Reading a Nanobody Interface, One Mutant at a Time

The target is a DUF1735 domain-containing protein from Flavobacteriaceae, possibly just one domain of it.

Target sequence: MKKLLLLLLSATLIACDSDDDNTPNRSSENIEVSIDGGTPQPYKMNIEARFIPLPPTSGFMGYFVIDSSNGTDAFHLELPRTIQSDYTAPYTVTITNPVLINSVLTIEGVDIDYANTTNTVTLQLQQYGNVGQQVVLDVNGTYFDSSNAQHSIAIAIDVERDPFTNP

The binder is a nanobody of 118 residues, and it touches the target mainly through its three CDR loops.

Starting binder sequence: QVQLQESGGGLVQAGGSLRLSCAASGTTRRILVMGWYRQAPGKERELVAGILVIGITNYADSVKSRFTISRDNAKNTVYLQMNSLKPEDTAVYYCAAIVLFKGYTEYWGQGTQVTVSS

Co-folded model of the target and the binder:
């Protein structure tokens, strides 16, 4: 599935003869959402990807938070870090509570019934780089839409880690 | 502005139980962490228990196995079930919430007194 989605993206780029889609200064950052093995849809505009530390007195280290859009629809993902070793790649989190999906992952423009108790996603952190280096995260799962139809979802994330400054 | 409303404190005999509640209002933002802290007279405020929006918990060693934290995300409410209470648990208990908006902001309740008599 992931290799097929990448090949579809490559085919799209190859179909651009001398189009700006093939320009050499394209960003290395990407967020792609694929539903039911379909054509990947990019959510790579205005990517902000940073670790947000929580106060030491909270008892938790913090969250890695990704925000972006496709121009009109927002993408939001949170990966919690409770202890230092949580982000030793590869690091995997499986979420099977419908409230937890809406709490961790929100994708505008996709019809997800966040209240469905059988929604599930697995987040796999493949690489956690330093600030200015890549963070690679794969998300795979199943969800139900507002008509109670089941779908599969795959999200490929390869983004540059931003510095954090608490306002 | 987030407001935290605590309830459930009071006087109880050693070995007894209390359940604290804290409801958060005034935000549409996700509340990442809710938790309970306590401060006894002459002591520093300390973490009792915290809970992430995804349900992962953390407890102070002194309360493990006796206290249980839980949250209802739909109501933005956190609970602390306190069992097998000891006089050493006597303190003002504060609810806290951490809200994410590009960074984080901490909000605190007014506190509720828990007194455990021997």
């Amino acid at each position: 599935m992931k290799k097929l989605l990448l090949l579809l993206l490559s085919a799209t780029l190859i179909a651009c003869d001398s189009d700006d889609d093939n320009t050499p200064n394209r960003s290395s950052e990407n967020i792609e959402v694929s539903i039911d093995g379909g054509t990947p849809q990019p959510y790579k505009m205005n990517i902000e990807a940073r670790f947000i530390p929580l106060p030491p007195t909270s008892g938790f280290m913090g969250y890695f938070v990704i925000d972006s859009s496709n121009g009109t629809d927002a993408f939001h993902l949170e990966l919690p870090r409770t202890i230092q070793s949580d982000y030793t790649a590869p690091y995997t989190v499986t979420i099977t509570n419908p409230v937890l999906i809406n709490s961790v992952l929100t994708i505008e423009g996709v019809d997800i019934d966040y209240a469905n108790t059988t929604n599930t996603v697995t987040l796999q952190l493949q690489q956690y780089g330093n600030v200015g280096q890549q963070v690679v995260l794969d998300v795979n799962g199943t969800y139900f839409d507002s008509s109670n139809a089941q779908h599969s979802i795959a999200i490929a994330i390869d983004v540059e880690r931003d510095p954090f400054t608490n306002p | 502005q987030v407001q935290l409303q605590e309830s459930g404190g009071g006087l109880v005999q050693a070995g007894g139980s209390l359940r604290l509640s804290c409801a958060a209002s005034g935000t549409t933002r996700r509340i990442l962490v809710m938790g309970w802290y306590r401060q006894a007279p002459g002591k520093e405020r300390e973490l009792v228990a915290g809970i992430l929006v995804i349900g992962i918990t953390n407890y102070a060693d002194s309360v493990k196995s006796r206290f249980t934290i839980s949250r209802d995300n739909a109501k933005n409410t956190v609970y602390l079930q306190m069992n097998s209470l000891k006089p050493e648990d006597t303190a003002v208990y504060y609810c806290a919430a951490i809200v994410l908006f590009k960074g984080y902001t901490e909000y605190w309740g007014q506190g509720t007194q828990v007194t455990v008599s021997s």

Both chains are numbered sequentially as shown. The target's site is mostly hydrophobic: I52, L54, P55, F60, Y63 and P80 offer greasy surface. E48 and E78 add negative charge, G59, N102 and S103 offer backbone polar groups, and a loop with F164, N166 and P167 completes the site. Every structure and every binding outcome here is computed; nothing has been measured.

Each mutant is built on the parent, meaning the best design so far. Try to guess each answer before reading the solution.

1. Problem: In the starting binder, R30 (CDR1) pairs with the target's E78 and its side chain H-bonds to H76 and to the backbone of N102 and S103. In CDR3, L100 packs on I52 and V65, while Y104 packs on P53, L54 and P55 and H-bonds to N166 through its own backbone. Is there any binding benefit from R30K, L100V and Y104A together?
Solution: None; the trio is a predicted liability, and the parent stays. K30 keeps E78 and S103 but loses H76 and N102. V100 and A104 make only slight contact. The shared loss of contact may be the reason, but the mutant cannot divide the blame.

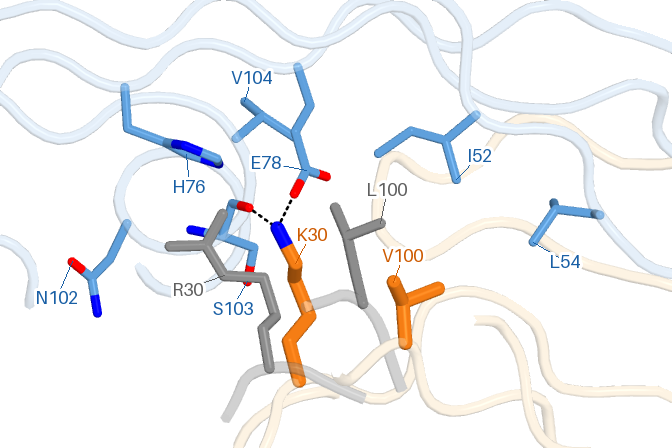
Close-up of R30K and L100V, old side chains gray, new ones orange, with target residues including I52, L54, E78 and S103 in blue. Here and below, any dashes link polar atoms that lie close in one sampled model; the text follows the consensus of the predictions, so the two can differ.

2. Problem: V33 (CDR1) packs on the target's L54 and F60. Does V33P hurt the binder's binding?
Solution: No, it is predicted to help, and this mutant becomes the parent. P33 still packs on L54 but trades F60 for Y63, and L100 now reaches Y63 too. A likely reason is that proline, compact and nonpolar, suits this greasy patch. As the only mutation, it earns the credit.

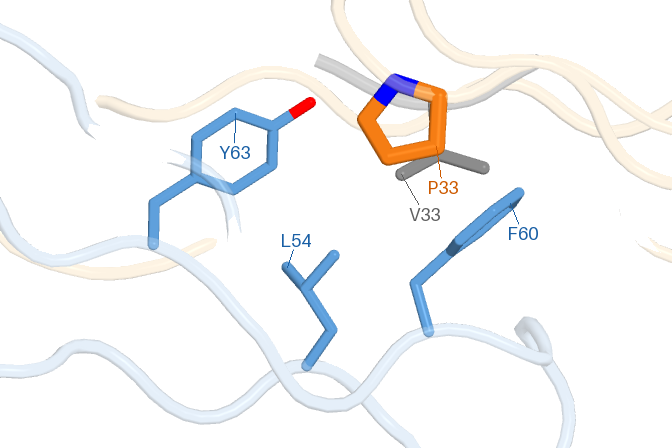
Close-up of V33P with target residues L54, F60 and Y63.

3. Problem: Three CDR2 positions change. G50 lies close to the target's F60 without firm contact, L52 packs on F60, and I56 packs on T82. Predict the direction in which G50R, L52M and I56S shift affinity for the target.
Solution: Downward; predicted affinity drops by a large margin, and the parent stays. The model offers no trustworthy pose, so there are no new contacts to read. One suspicion is that a bulky, charged arginine fits poorly where glycine had no side chain, but the three mutations are not separated.

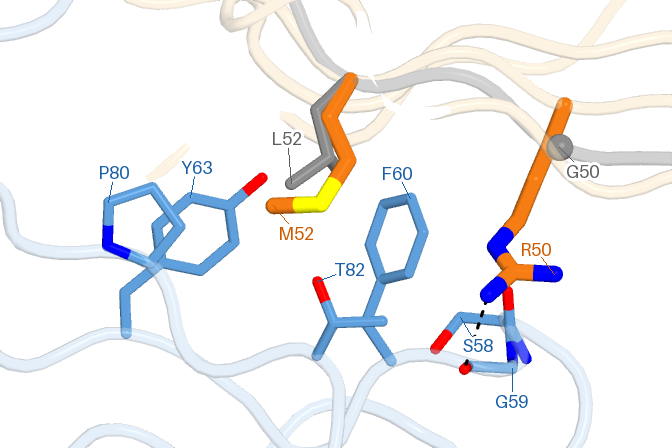
Close-up of L52M and G50R with target residues S58, G59, F60, Y63, P80 and T82.

4. Problem: G103 (CDR3) sits near the target's I52, F164, N166 and P167, touching each only lightly. I wonder if you could help me understand the effect of G103E on how well the binder recognises the target.
Solution: Recognition is predicted to suffer, and the parent stays. E103 finds no lasting contact, and its neighbour Y104 loses both its packing and its backbone H-bond to N166. Probably a larger, charged side chain is unwelcome beside these mainly nonpolar residues.

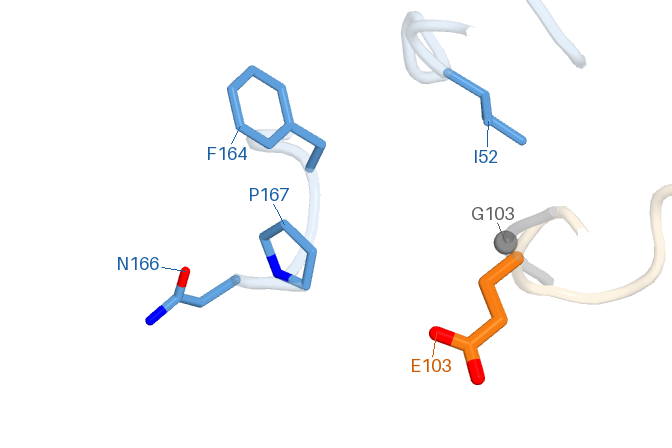
Close-up of G103E with target residues I52, F164, N166 and P167.

5. Problem: G50 again lies near the target's F60, and Y104 packs on L54, P55 and N166, with a backbone H-bond to N166. Does the pair G50Y and Y104W improve complementarity at the interface with the target?
Solution: No, predicted binding worsens greatly, and the parent stays. The pose is again unreliable, so the contacts explain nothing. Added bulk at both positions may be hard to accommodate, though the pair leaves open which mutation matters more.

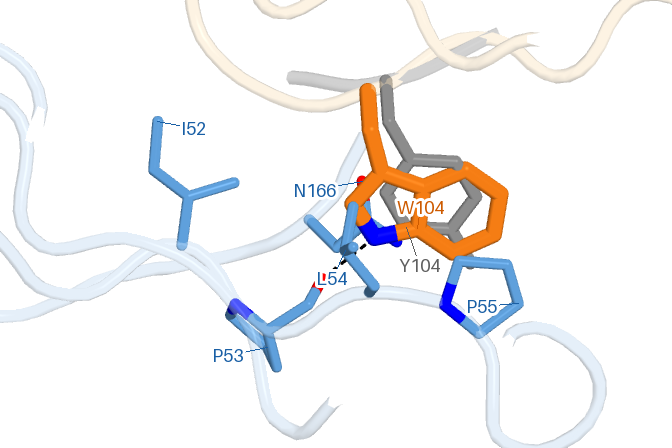
Close-up of Y104W with target residues I52, P53, L54, P55 and N166.

6. Problem: R30 pairs with the target's E78, and its side chain H-bonds to T106 and the backbone of N102. I54 (CDR2) packs on P80, and G103 lies lightly against the F164 to P167 loop. Predict the consequence of R30K, I54V and G103V for target engagement.
Solution: Probably weaker engagement, and the parent stays. K30 keeps E78 and gains the S103 backbone but gives up N102 and T106. V54 holds P80 and adds V104, and V103 packs on N166 and P167. Meanwhile Y104 loses N166. The gains do not make up for the losses in the prediction, and no single mutation can be blamed.

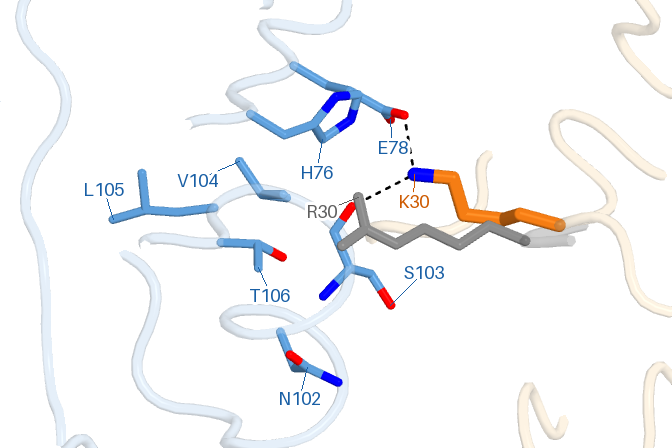
Close-up of R30K with target residues including H76, E78, N102, S103 and T106.

7. Problem: G103, with no side chain, still only grazes the target's I52, F164, N166 and P167. Any binding benefit from G103P?
Solution: None; it is a predicted liability, and the parent stays. P103 packs on all four residues, yet Y104 loses its packing and backbone H-bond to N166. More contact at one residue does not guarantee a better interface. Proline's rigidity may disturb the loop here.

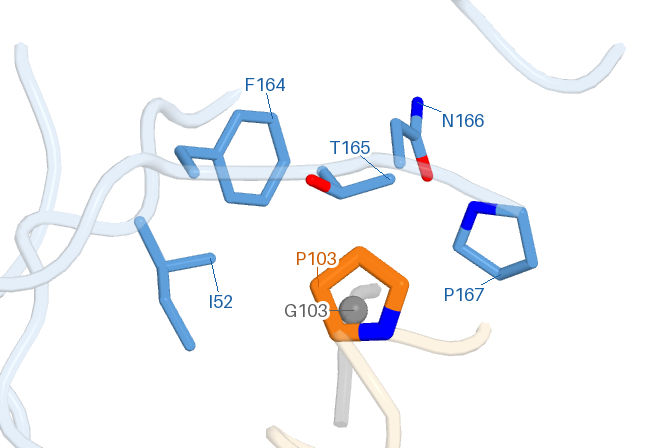
Close-up of G103P with target residues I52, F164, T165, N166 and P167.

8. Problem: I54 packs on the target's P80, and I98 (CDR3) packs on L54. Does the pair I54A and I98P hurt the binder's binding?
Solution: Yes, it is predicted to hurt badly, and the parent stays. No dependable pose emerges, so new contacts cannot be described. Both mutations remove hydrophobic bulk that faced greasy target residues, which is a plausible reason, but their shares are unknown.

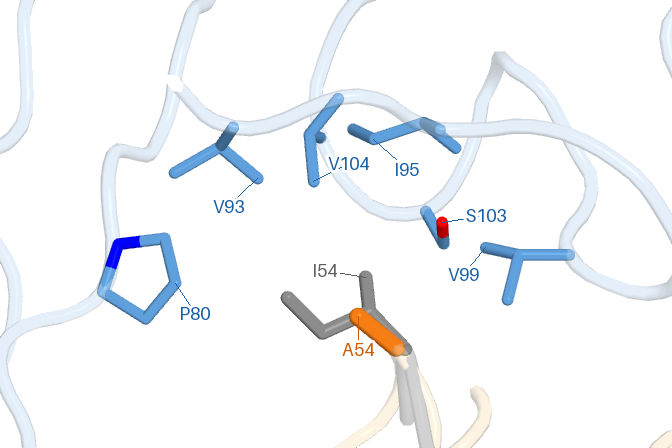
Close-up of I54A, laid onto the earlier design's pose, with target residues P80, V93, I95, V99, S103 and V104.

9. Problem: Three neighbours in CDR3 change. K102 lies loosely near the target's E48, I52 and F164, G103 grazes the F164 to P167 loop, and Y104 packs on L54, P55 and N166. Predict the direction in which K102F, G103N and Y104L shift affinity for the target.
Solution: Downward; affinity is predicted to drop, and the parent stays. F102 settles on nothing, N103 packs on P167, and L104 packs on I52 and L54 but leaves P55 and N166. Phenylalanine also has no charge to offer E48, a possible factor among three.

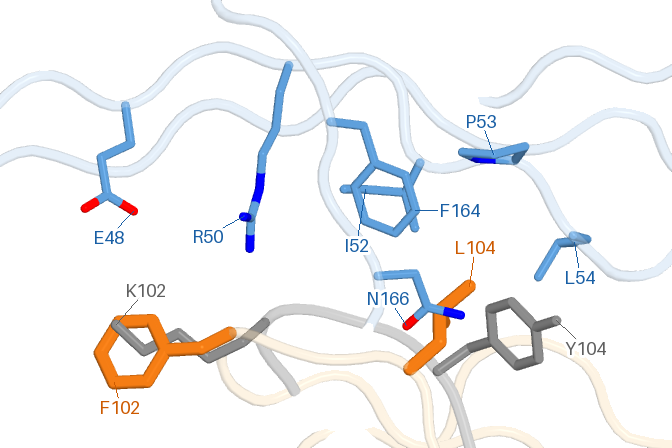
Close-up of Y104L and K102F with target residues including E48, I52, L54, F164 and N166.

10. Problem: L32 (CDR1) packs on the target's Y63 and E78. I wonder if you could help me understand the effect of L32Y on how well the binder recognises the target.
Solution: Recognition is predicted to look essentially the same, so the parent stays. Y32 makes no lasting contact, and Y37 stops packing on T57. Since losing these contacts costs nothing visible, the packing by L32 probably contributes little.

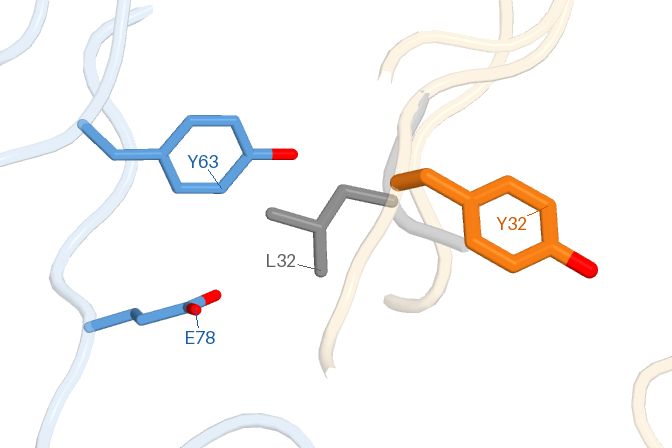
Close-up of L32Y with target residues Y63 and E78.

11. Problem: R30 holds the target's E78, N102 and T106, and Y104 packs on L54, P55 and N166 while its backbone H-bonds to N166. Does the pair R30K and Y104P improve complementarity at the interface with the target?
Solution: No, predicted binding worsens, and the parent stays. K30 keeps E78 and turns to the S103 backbone. P104 keeps L54 and P55 but loses N166. E106 gains an H-bond to T57, and I98 packs on S58. With gains and losses mixed, the contacts do not settle the cause.

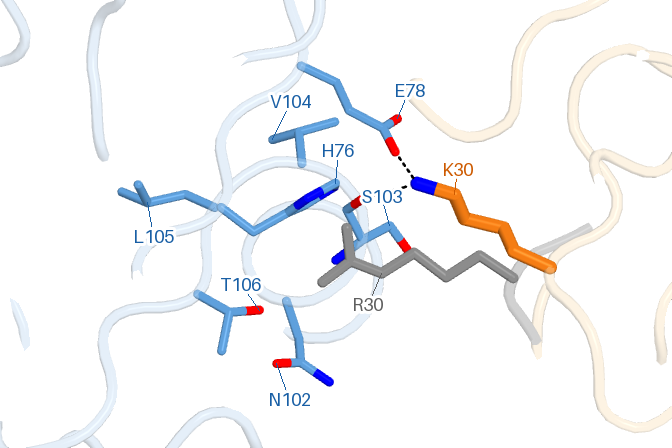
Close-up of R30K with target residues including H76, E78, N102, S103 and T106.

12. Problem: R30 again holds the target's E78, N102 and T106. N58 (CDR2) packs on G59 and F60, its side chain H-bonding to the G59 backbone, and L100 packs on Y63. Predict the consequence of R30K, N58K and L100V for target engagement.
Solution: Probably stronger engagement, and this mutant becomes the parent. K30 packs on N102 and S103 without the E78 salt bridge, K58 packs on F60, and V100 packs on I52. On paper these contacts look thinner, so they do not explain the gain, which belongs to the trio as a whole.

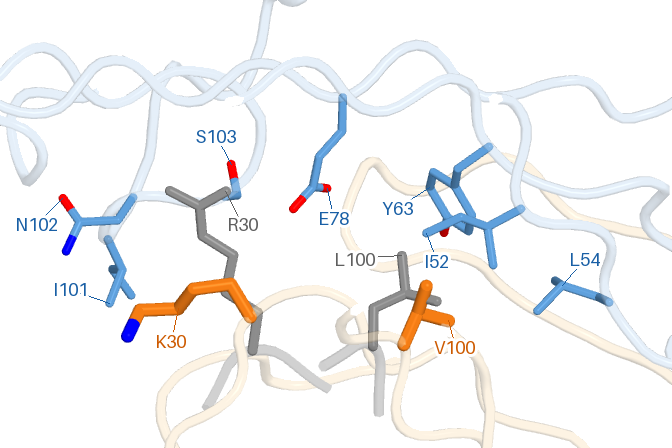
Close-up of R30K and L100V with target residues including I52, L54, Y63, E78 and S103.

13. Problem: In the new parent, neither R29 nor L32 (both CDR1) makes lasting contact with the target. Any binding benefit from R29Y and L32H?
Solution: None; the pair is a predicted liability, and the parent stays. Y29 still touches nothing firmly. H32 packs on Y63 and E78 and H-bonds to E78, but I98 no longer packs on L54. That lost hydrophobic contact may outweigh the new polar one.

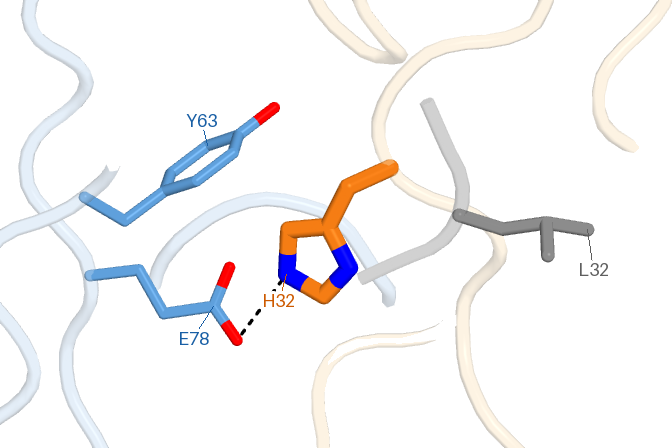
Close-up of L32H with target residues Y63 and E78.

14. Problem: K102 now forms a salt bridge with the target's E48, and G103 still only grazes the F164 to P167 loop. Does the pair K102N and G103M hurt the binder's binding?
Solution: Yes, it is predicted to hurt badly, and the parent stays. N102 makes only passing contact, M103 packs on F164, and Y104 loses N166. Asparagine is neutral and cannot replace the salt bridge, a likely part of the cost, though G103M may share it.

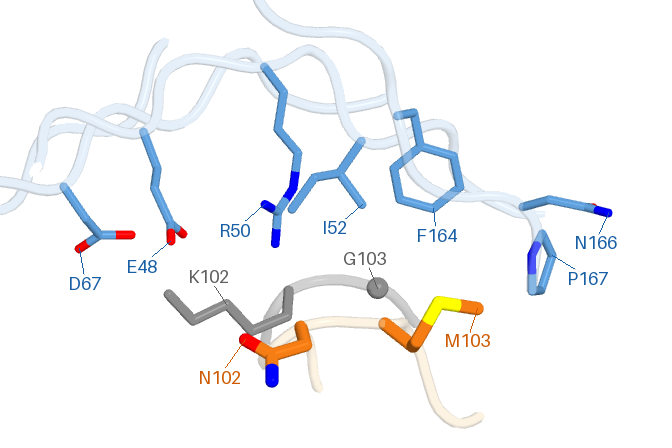
Close-up of K102N and G103M with target residues including E48, I52, F164, N166 and P167.

15. Problem: Y104 packs on the target's P53, L54, P55 and N166, with its backbone H-bond to N166, and E106 (CDR3) packs on P55. Predict the direction in which Y104A and E106Q shift affinity for the target.
Solution: Upward; affinity is predicted to rise, and this mutant becomes the parent. A104 keeps only L54, while Q106 still packs on P55. The contacts do not explain the gain. Y104A also appeared in mutant 1, which fared worse, so its effect may depend on its surroundings or on E106Q.

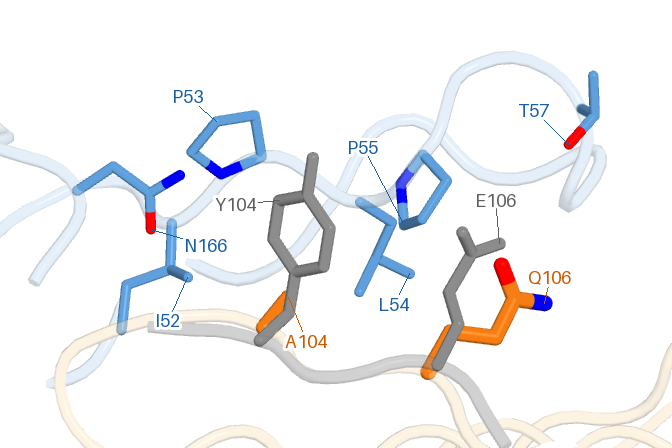
Close-up of Y104A and E106Q with target residues I52, P53, L54, P55, T57 and N166.

The last parent is the best design overall. It carries R30K, V33P, N58K, L100V, Y104A and E106Q, and is predicted to bind far better than the start, with moderate confidence in its modelled interface.

Final binder sequence: QVQLQESGGGLVQAGGSLRLSCAASGTTRKILPMGWYRQAPGKERELVAGILVIGITKYADSVKSRFTISRDNAKNTVYLQMNSLKPEDTAVYYCAAIVVFKGATQYWGQGTQVTVSS

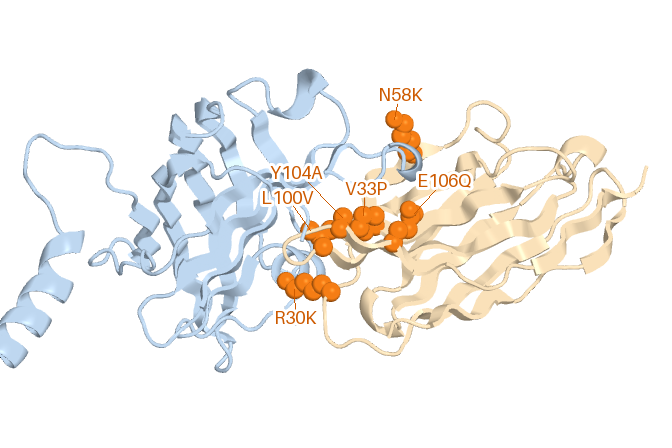
The whole final complex, target pale blue and binder pale orange, with the side chains that differ from the start shown as orange spheres.

What this target wants from a binder

The predictions favor a hydrophobic core with a few well-placed charges. P33 is the clearest gain, packing on the target's L54 and Y63. L52, I54 and I98 supply greasy contact to F60, P80, L54 and P55; every mutant that altered them fared worse, always alongside other mutations. V100 and A104 show that smaller nonpolar side chains can serve, but both also appeared in a losing mutant, so context matters.

Among the charges, K102 is worth keeping opposite E48, since both mutants that replaced it lost ground. Position 30 accepts lysine, which sits by S103 in the final model, though R30K occurs in winners and losers alike. K58 reaches F60 and the G59 backbone, and neutral Q106 packs on P55; each arrived in a winning group, so neither has proven its worth alone.

Avoid side chains at G103: E and P each lose on their own, and V, N and M lose in company. Avoid bulk at G50 too, where R and Y both appeared in badly failing groups. Position 32 looks tolerant, at least of tyrosine. Above all, do not simply count contacts: some mutants gain them and are predicted to bind worse, while the final design gives several up.